The target was a carboxypeptidase from Apocrita.

Target sequence, whose residues are named without a prefix: MTTICQILCPVARLCGISWPYVPVNRRRYAQGRDGIGPGDQEWGYTSVRPGAHMFWWLYYTTANVSSSYHEKPLIIWLQGGPSASSTGFGNFMELGPLDENLRPRNYTWVKYYNMLFIDNPVGTGFSYVDSSDLLAKSMNEIGADLLVCIKNFYEKFPEFSATPAYIVGESYGGKYTAEFAKVWYEARTEK

Starting antibody Fv, with heavy (H:) and light (L:) chains each numbered sequentially: VH: QVQLVQSGAEVKKPGSSVKVSCKASGGTLSNYAISWVRQAPGQGLEWMGGIIPILGMANYAQKFQGRVTITADESTSTAYMELSSLRSEDTAVYYCARERPLPGGIIILGVGGLDIWGQGTTVTVSS VL: QSALTQPASVSASPGQSITISCTGTSSDIGYYNFVSWYQQHPGKAPKLLIFDVSNRPSGVSHRFSGSKSGNTASLTISGLQAEDEADYYCASFTGDEHVVFGTGTKVTVL

The predicted pose of the binder on its target:
Amino acid sequence: MTTICQILCPVARLCGISWPYVPVNRRRYAQGRDGIGPGDQEWGYTSVRPGAHMFWWLYYTTANVSSSYHEKPLIIWLQGGPSASSTGFGNFMELGPLDENLRPRNYTWVKYYNMLFIDNPVGTGFSYVDSSDLLAKSMNEIGADLLVCIKNFYEKFPEFSATPAYIVGESYGGKYTAEFAKVWYEARTEK
Amino acid sequence: QVQLVQSGAEVKKPGSSVKVSCKASGGTLSNYAISWVRQAPGQGLEWMGGIIPILGMANYAQKFQGRVTITADESTSTAYMELSSLRSEDTAVYYCARERPLPGGIIILGVGGLDIWGQGTTVTVSS
Amino acid sequence: QSALTQPASVSASPGQSITISCTGTSSDIGYYNFVSWYQQHPGKAPKLLIFDVSNRPSGVSHRFSGSKSGNTASLTISGLQAEDEADYYCASFTGDEHVVFGTGTKVTVL
């Protein structure tokens, strides 16, 4: 059985390397289109601040569509708690297409929605910082990092701009969602 | 023109439960959040909780946690609020209301103003 | 969670302006920009007047305006008319997907 590190590492070739020894600049630029499990997916890192790298993992819906995936809602999932990353907990233990043993899950939101899991704050899950002094130190910094990540996502996937989006937090993720709402509102007039 | 149409008035005994429905007419609950708000006679408005109907995800005010259940059926564009272990203090008019999305069409429960209200459902709890 | 504080009543003559205060905390009104105001005539459902502190939905008279400063939001009704006699409630997002209403203000047109 694959270790939790190997399950949570979308670049399987890098998962066999101890995290302390993986060059930080390679993780900063890593991106892939193929991942573990059924359906189309995208994943990558966004540099949300110099030396701060936020990991995101997109599953396109497996629902029947008439012309494109963008017909179905986009759910942006924010997990709370230091040991419950969005990609680890929300994806592999709850809502994603594969369970933590890499077996297909009977109940998955991907059957209905496009799912974007974001490892927030930096330093959780696959998200990382070049040094510990770059960890977010306030809710405002967390909200600002999320704003950069989500704006970058829409720049990369502009087809989602017309798609209804829901930002949902589980547990402490509700606090992250509230902070994002504040920062998004403050930035909206300059779109 | 969207309207929220609620179920009719109810008279209940203490200790029982009530389930109020809220159906969108002339539209859908898709792309919105729904809140439930009550008003006891002569009193102010009190938020009970809300739901994102397409996701079935609900959140509740602490005062009602454990007694209220908010659900939705997206296929019928209907939200429901069930309040259990009724007391005389639960005598009130119960409203459902639709929440506006954030700018850019993003839905986050609780942030939007409540732009469309149901007509209200009177629940009377009497011994 | 405590209700947001509003004056119990405010009265003025037709044509005057009134301001209704809504006081919360640094964790709600003082932090978020998600304050709404509602008008309720007797026996009727509330009606949204203001959302996001100062925005009017279409169809709401420009006589209604909203603002906030610190932990206090304000609704101003200019050019007071007889039909403005009603109860007025503020509401604020409090974080964690929760909302709280104010205590309500009865406006009387003299």

All structures and outcomes were computed by structure prediction, and none was measured in an assay.

## Mutant 1: L:G95N

The model indicated that L:G95N greatly weakened the interface with the target. In CDR-L3, L:Gly95 had only grazed the target's helical Ala178, and with asparagine there the complex could not be placed reliably. The position may have lacked room for a side chain or needed the backbone freedom of glycine.

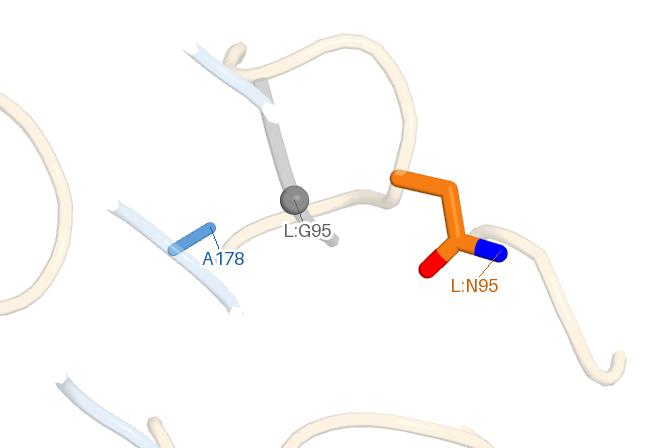
L:G95N beside target Ala178, with the old side chain in gray, the new one in orange and target residues in blue. Each close-up shows one of several predicted models, with close polar atoms joined by dashes; the text counts only contacts that most of the models share.

## Mutant 2: L:D52Y

Engineered into the running best, still the starting design, L:D52Y was predicted to preserve binding. Aspartate and tyrosine at this CDR-L2 position both lay against target Tyr185. Trading a charge for an aromatic ring brought no evident advantage, and the change was not kept.

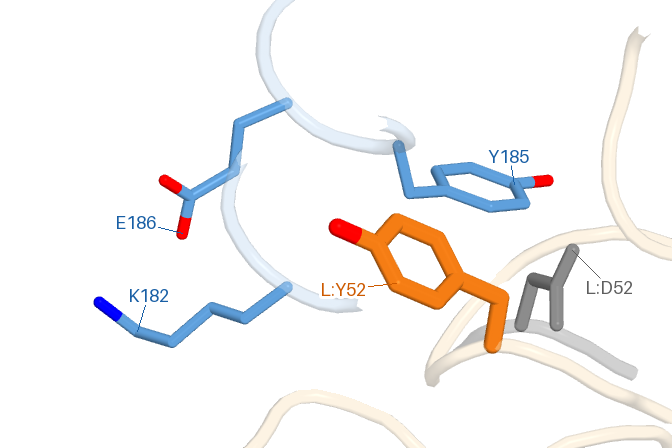
L:D52Y with target Lys182, Tyr185 and Glu186.

## Mutant 3: L:D96I

Applied to the running best, L:D96I strongly disfavored predicted binding. L:Asp96 in CDR-L3 had formed a salt bridge with target Lys175, and the mutant yielded no dependable binding geometry. Isoleucine cannot pair with a charged amine, so the missing carboxylate was a plausible cause.

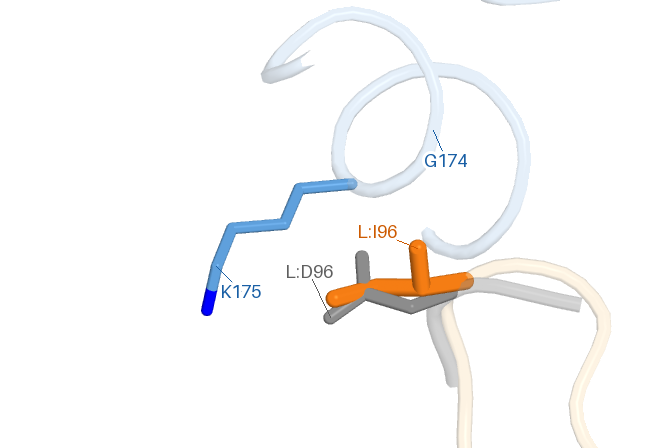
L:D96I with target Gly174 and Lys175.

## Mutant 4: H:G104D

According to the model, H:G104D left the interface about as strong as before. H:Gly104 in CDR-H3 had made no consistent contact, whereas the aspartate rested on target Trp184 and formed a salt bridge with Arg188. The cost of desolvating the charge or restricting the loop may have offset these gains. The change was not adopted.

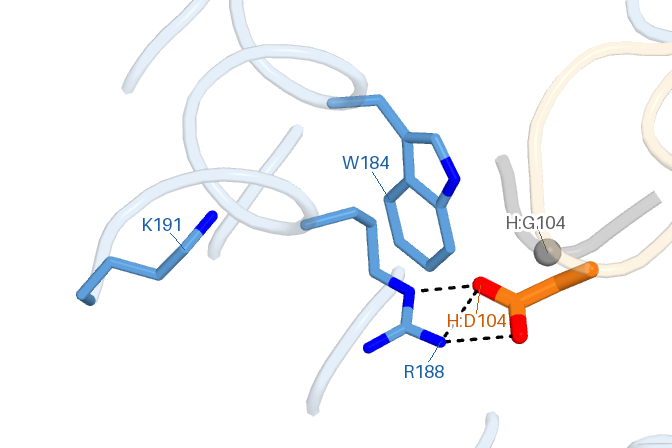
H:G104D with target Trp184, Arg188 and Lys191.

## Mutant 5: L:F34D

Introduced into the running best, L:F34D loosened predicted binding severely. The ring of L:Phe34 in CDR-L1 had covered Ala181, Lys182 and Tyr185 on one face of a target helix. With aspartate, the model could not settle on a complex. A short, charged side chain probably could not replace that broad nonpolar surface, even near a lysine.

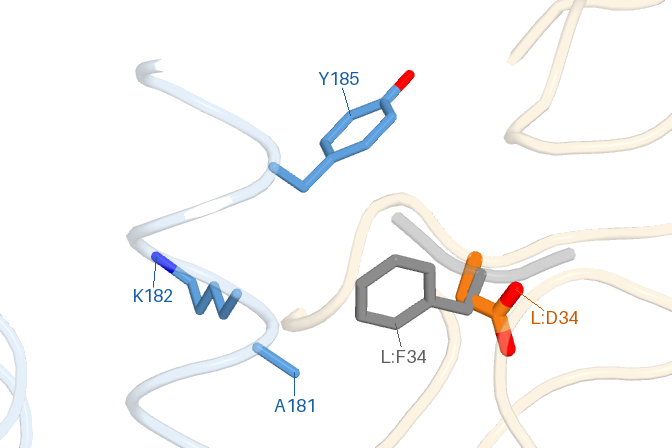
L:F34D, overlaid on the earlier design's pose, with target Ala181, Lys182 and Tyr185.

## Mutant 6: L:Y32H

In the running best, L:Y32H was computed to be highly unfavorable for binding. L:Tyr32 in CDR-L1 had lain against target Ala178 and Lys182, while the histidine mutant had no reliable docked arrangement. The smaller, more polar ring may have been unable to span these residues, which sit one helical turn apart.

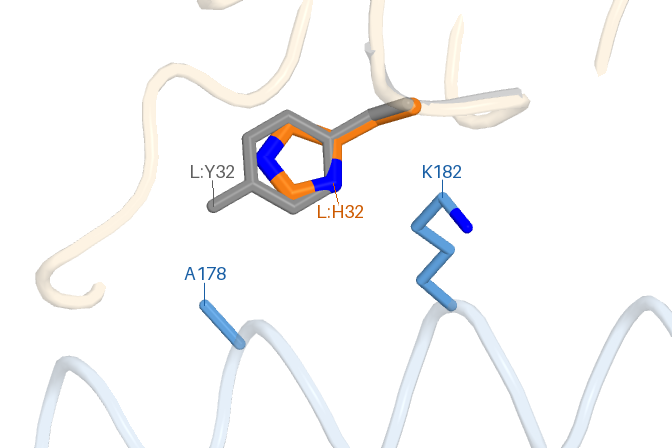
L:Y32H with target Ala178 and Lys182.

## Mutant 7: H:Y32Q

The model found the interface essentially intact after H:Y32Q. H:Tyr32 in CDR-H1 had only brushed target Tyr166, and the glutamine made a backbone hydrogen bond to that residue. The aromatic ring thus seemed dispensable, but the running best retained it.

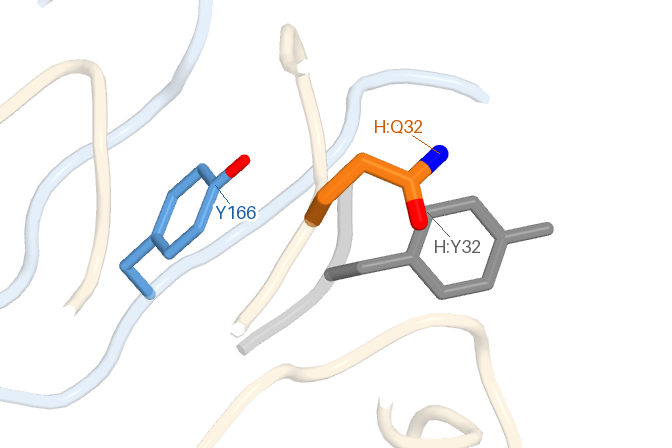
H:Y32Q with target Tyr166.

## Mutant 8: L:Y32L

Built into the running best, L:Y32L sharply loosened predicted binding. Leucine kept the tyrosine's contact with target Ala178 but lost the one with Lys182. Elsewhere, L:Glu97 gained a hydrogen bond to the backbone of target Gly169, and the salt bridge from L:Asp96 to Lys175 disappeared. Together with the histidine result, this suggested that the site needed the reach of tyrosine, and that neither a smaller ring nor hydrophobicity alone sufficed.

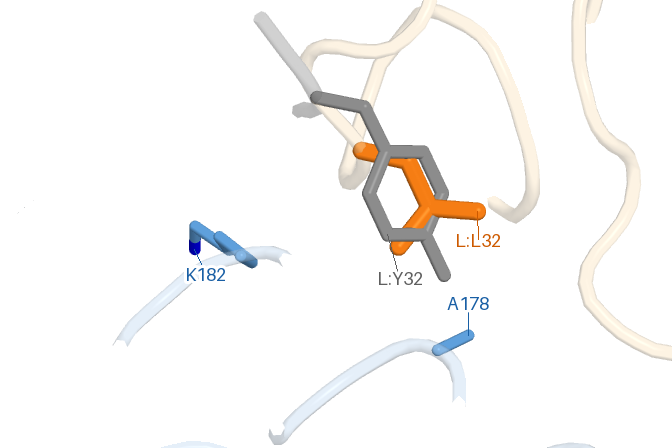
L:Y32L with target Ala178 and Lys182.

## Mutant 9: H:N31H

Applied to the running best, H:N31H was neutral for predicted binding. Histidine in CDR-H1 leaned on Pro164, in a target loop, as asparagine had done. Either polar side chain apparently served for this contact, and the asparagine stayed.

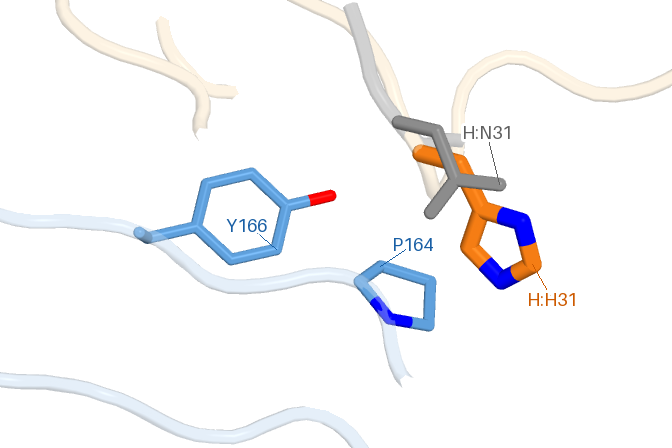
H:N31H with target Pro164 and Tyr166.

## Mutant 10: H:L55R

In the model, H:L55R weakened the interface drastically. H:Leu55 in CDR-H2 had nestled among target Ile75, Trp109, Tyr113 and Tyr166, and no trustworthy complex emerged with arginine. This aliphatic and aromatic patch suits a compact hydrophobic residue, and burying a long, charged side chain in it was probably costly.

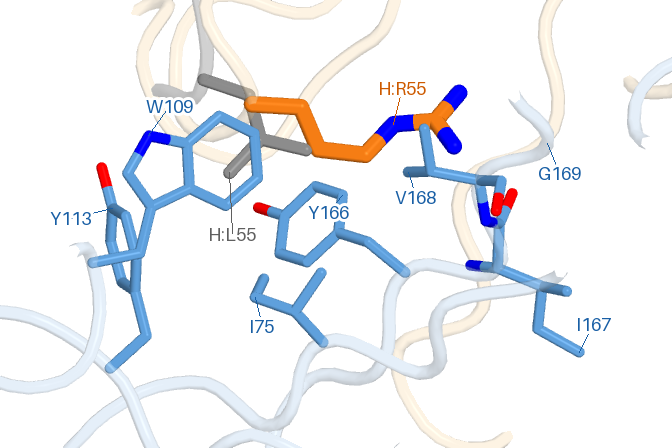
H:L55R, overlaid on the earlier design's pose, with target residues including Ile75, Trp109, Tyr113 and Tyr166.

## Mutant 11: L:F93I

Engineered into the running best, L:F93I was expected to loosen binding greatly. L:Phe93 in CDR-L3 had rested on target Ala178, and the isoleucine mutant could not be positioned with confidence. That modest contact hardly explained so large an effect. The flat ring may also have supported the neighboring loops in a way that a branched side chain could not.

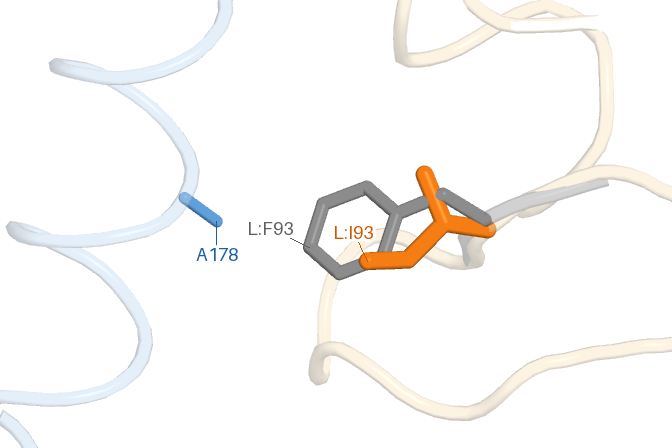
L:F93I, overlaid on the earlier design's pose, with target Ala178.

## Mutant 12: L:D96G

Made in the running best, L:D96G heavily disfavored modelled binding. The change removed the side chain that had paired with target Lys175 and left the arrangement of the complex uncertain. Because glycine and isoleucine fared alike, loss of the aspartate was a likelier explanation than the bulk of its replacement.

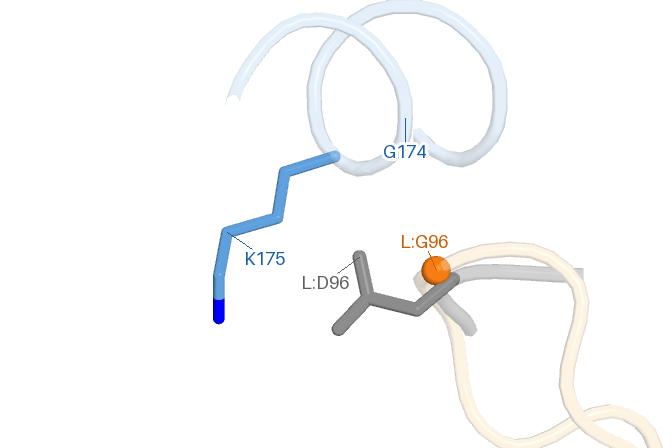
L:D96G with target Gly174 and Lys175.

## Mutant 13: H:I54V

The model suggested that H:I54V left the strength of the interface largely unchanged. H:Ile54 in CDR-H2 had touched target Pro73, Tyr113 and Tyr166. The shorter valine kept the backbone hydrogen bond to Tyr113 and the packing against Tyr166, so the rest of the packing appeared to matter little. The change was not carried forward.

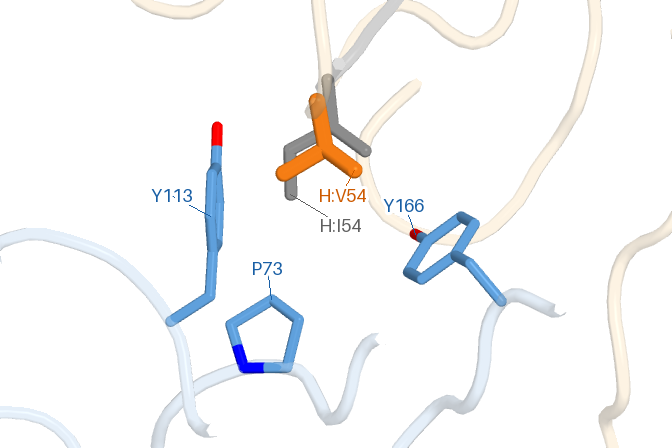
H:I54V with target Pro73, Tyr113 and Tyr166.

## Mutant 14: H:I52L

Introduced into the running best, H:I52L tightened predicted binding. Both isomers at this CDR-H2 position lay against Tyr166 on a target strand, so the contacts alone did not explain the gain. Moving the branch point away from the backbone may have improved the fit to the aromatic ring. This mutant became the running best.

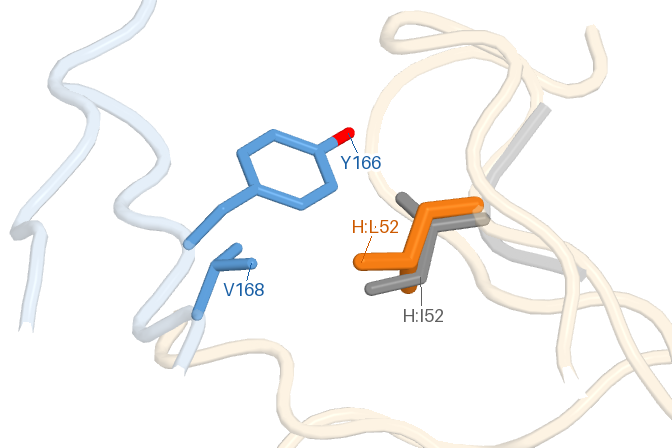
H:I52L with target Tyr166 and Val168.

## Mutant 15: L:Y31N

Applied to the running best, which now carried H:I52L, L:Y31N disfavored predicted binding. L:Tyr31 in CDR-L1 had hydrogen-bonded to target Glu179 and packed against both Glu179 and Lys182. Asparagine offered only a hydrogen bond to Lys182, and neighboring L:Tyr32 lost its contact with that lysine. The small amide probably could not match a ring that supplied both surface and a polar tip, and the change was dropped.

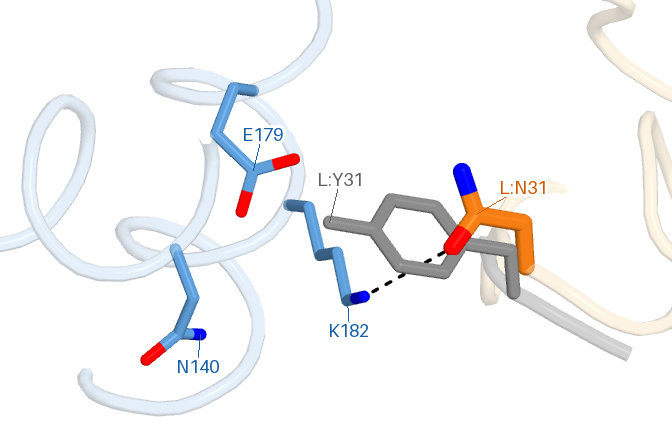
L:Y31N with target Asn140, Glu179 and Lys182.

## Mutant 16: H:L102Y

The model indicated a much weaker interface with H:L102Y. H:Leu102 in CDR-H3 had sat against target Ala181 and Trp184, whereas tyrosine met Trp184 and Tyr185. Adjacent H:Pro103 lost both its backbone hydrogen bond to Trp184 and its packing against Arg188. The larger ring seemed to have shifted the loop on the helix, and leucine was retained.

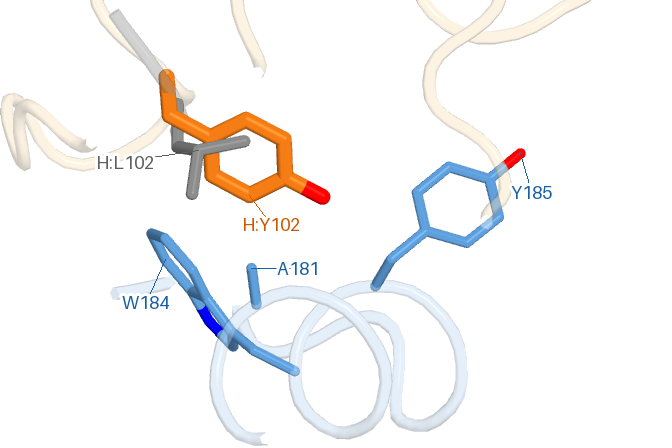
H:L102Y with target Ala181, Trp184 and Tyr185.

## Mutant 17: H:G105N

Engineered into the running best, H:G105N was predicted to tighten binding. H:Gly105 in CDR-H3 had made a main-chain hydrogen bond with the backbone of target Ala165. Asparagine kept it, added a hydrogen bond to the backbone of Ala162 and lay against Pro164. H:Ser30 also gained a backbone hydrogen bond to target Tyr166. A small amide likely suited the available backbone of this target loop, and the change was carried forward.

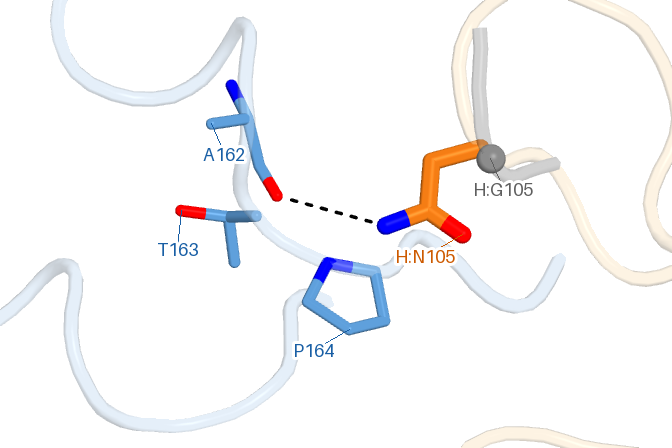
H:G105N with target Ala162, Thr163 and Pro164.

## Final design and target preferences

The best design overall combined H:I52L and H:G105N. It was predicted to bind far better than the starting Fv, with a confidently modelled interface.

Final sequence: VH: QVQLVQSGAEVKKPGSSVKVSCKASGGTLSNYAISWVRQAPGQGLEWMGGILPILGMANYAQKFQGRVTITADESTSTAYMELSSLRSEDTAVYYCARERPLPGNIIILGVGGLDIWGQGTTVTVSS VL: QSALTQPASVSASPGQSITISCTGTSSDIGYYNFVSWYQQHPGKAPKLLIFDVSNRPSGVSHRFSGSKSGNTASLTISGLQAEDEADYYCASFTGDEHVVFGTGTKVTVL

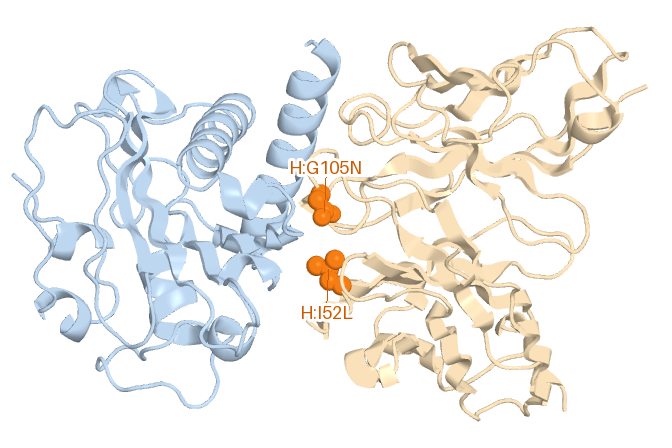
The whole final complex, with the target in pale blue, the binder in pale orange and the side chains that differ from the start as orange spheres.

On the target's strands and adjoining surface, the predictions favored aliphatic side chains and backbone hydrogen bonds. Leucine suited H:52 against Tyr166, and H:55 among Ile75, Trp109 and Tyr113. Asparagine at H:105 reached the loop backbone at Ala162. H:Ile107 paired with the backbone of Ala165 and Ile167, flanked by the packing of H:Ile106 and H:Ile108, although these isoleucines were never varied.

Along the target helix, the predictions favored large aromatic residues at L:31, L:32, L:34 and L:93, covering Ala178, Glu179, Ala181, Lys182 and Tyr185. They also favored aspartate at L:96 opposite Lys175, glycine at L:95, and leucine at H:102 against Ala181 and Trp184. Positions H:31, H:32, H:54, H:104 and L:52 tolerated the changes tried without a predicted gain, even when a new salt bridge formed.

The predictions argued against placing charge at the nonpolar contacts of H:55 or L:34, shrinking the light-chain aromatics above, removing the partner of Lys175, or adding bulk at L:95 or H:102.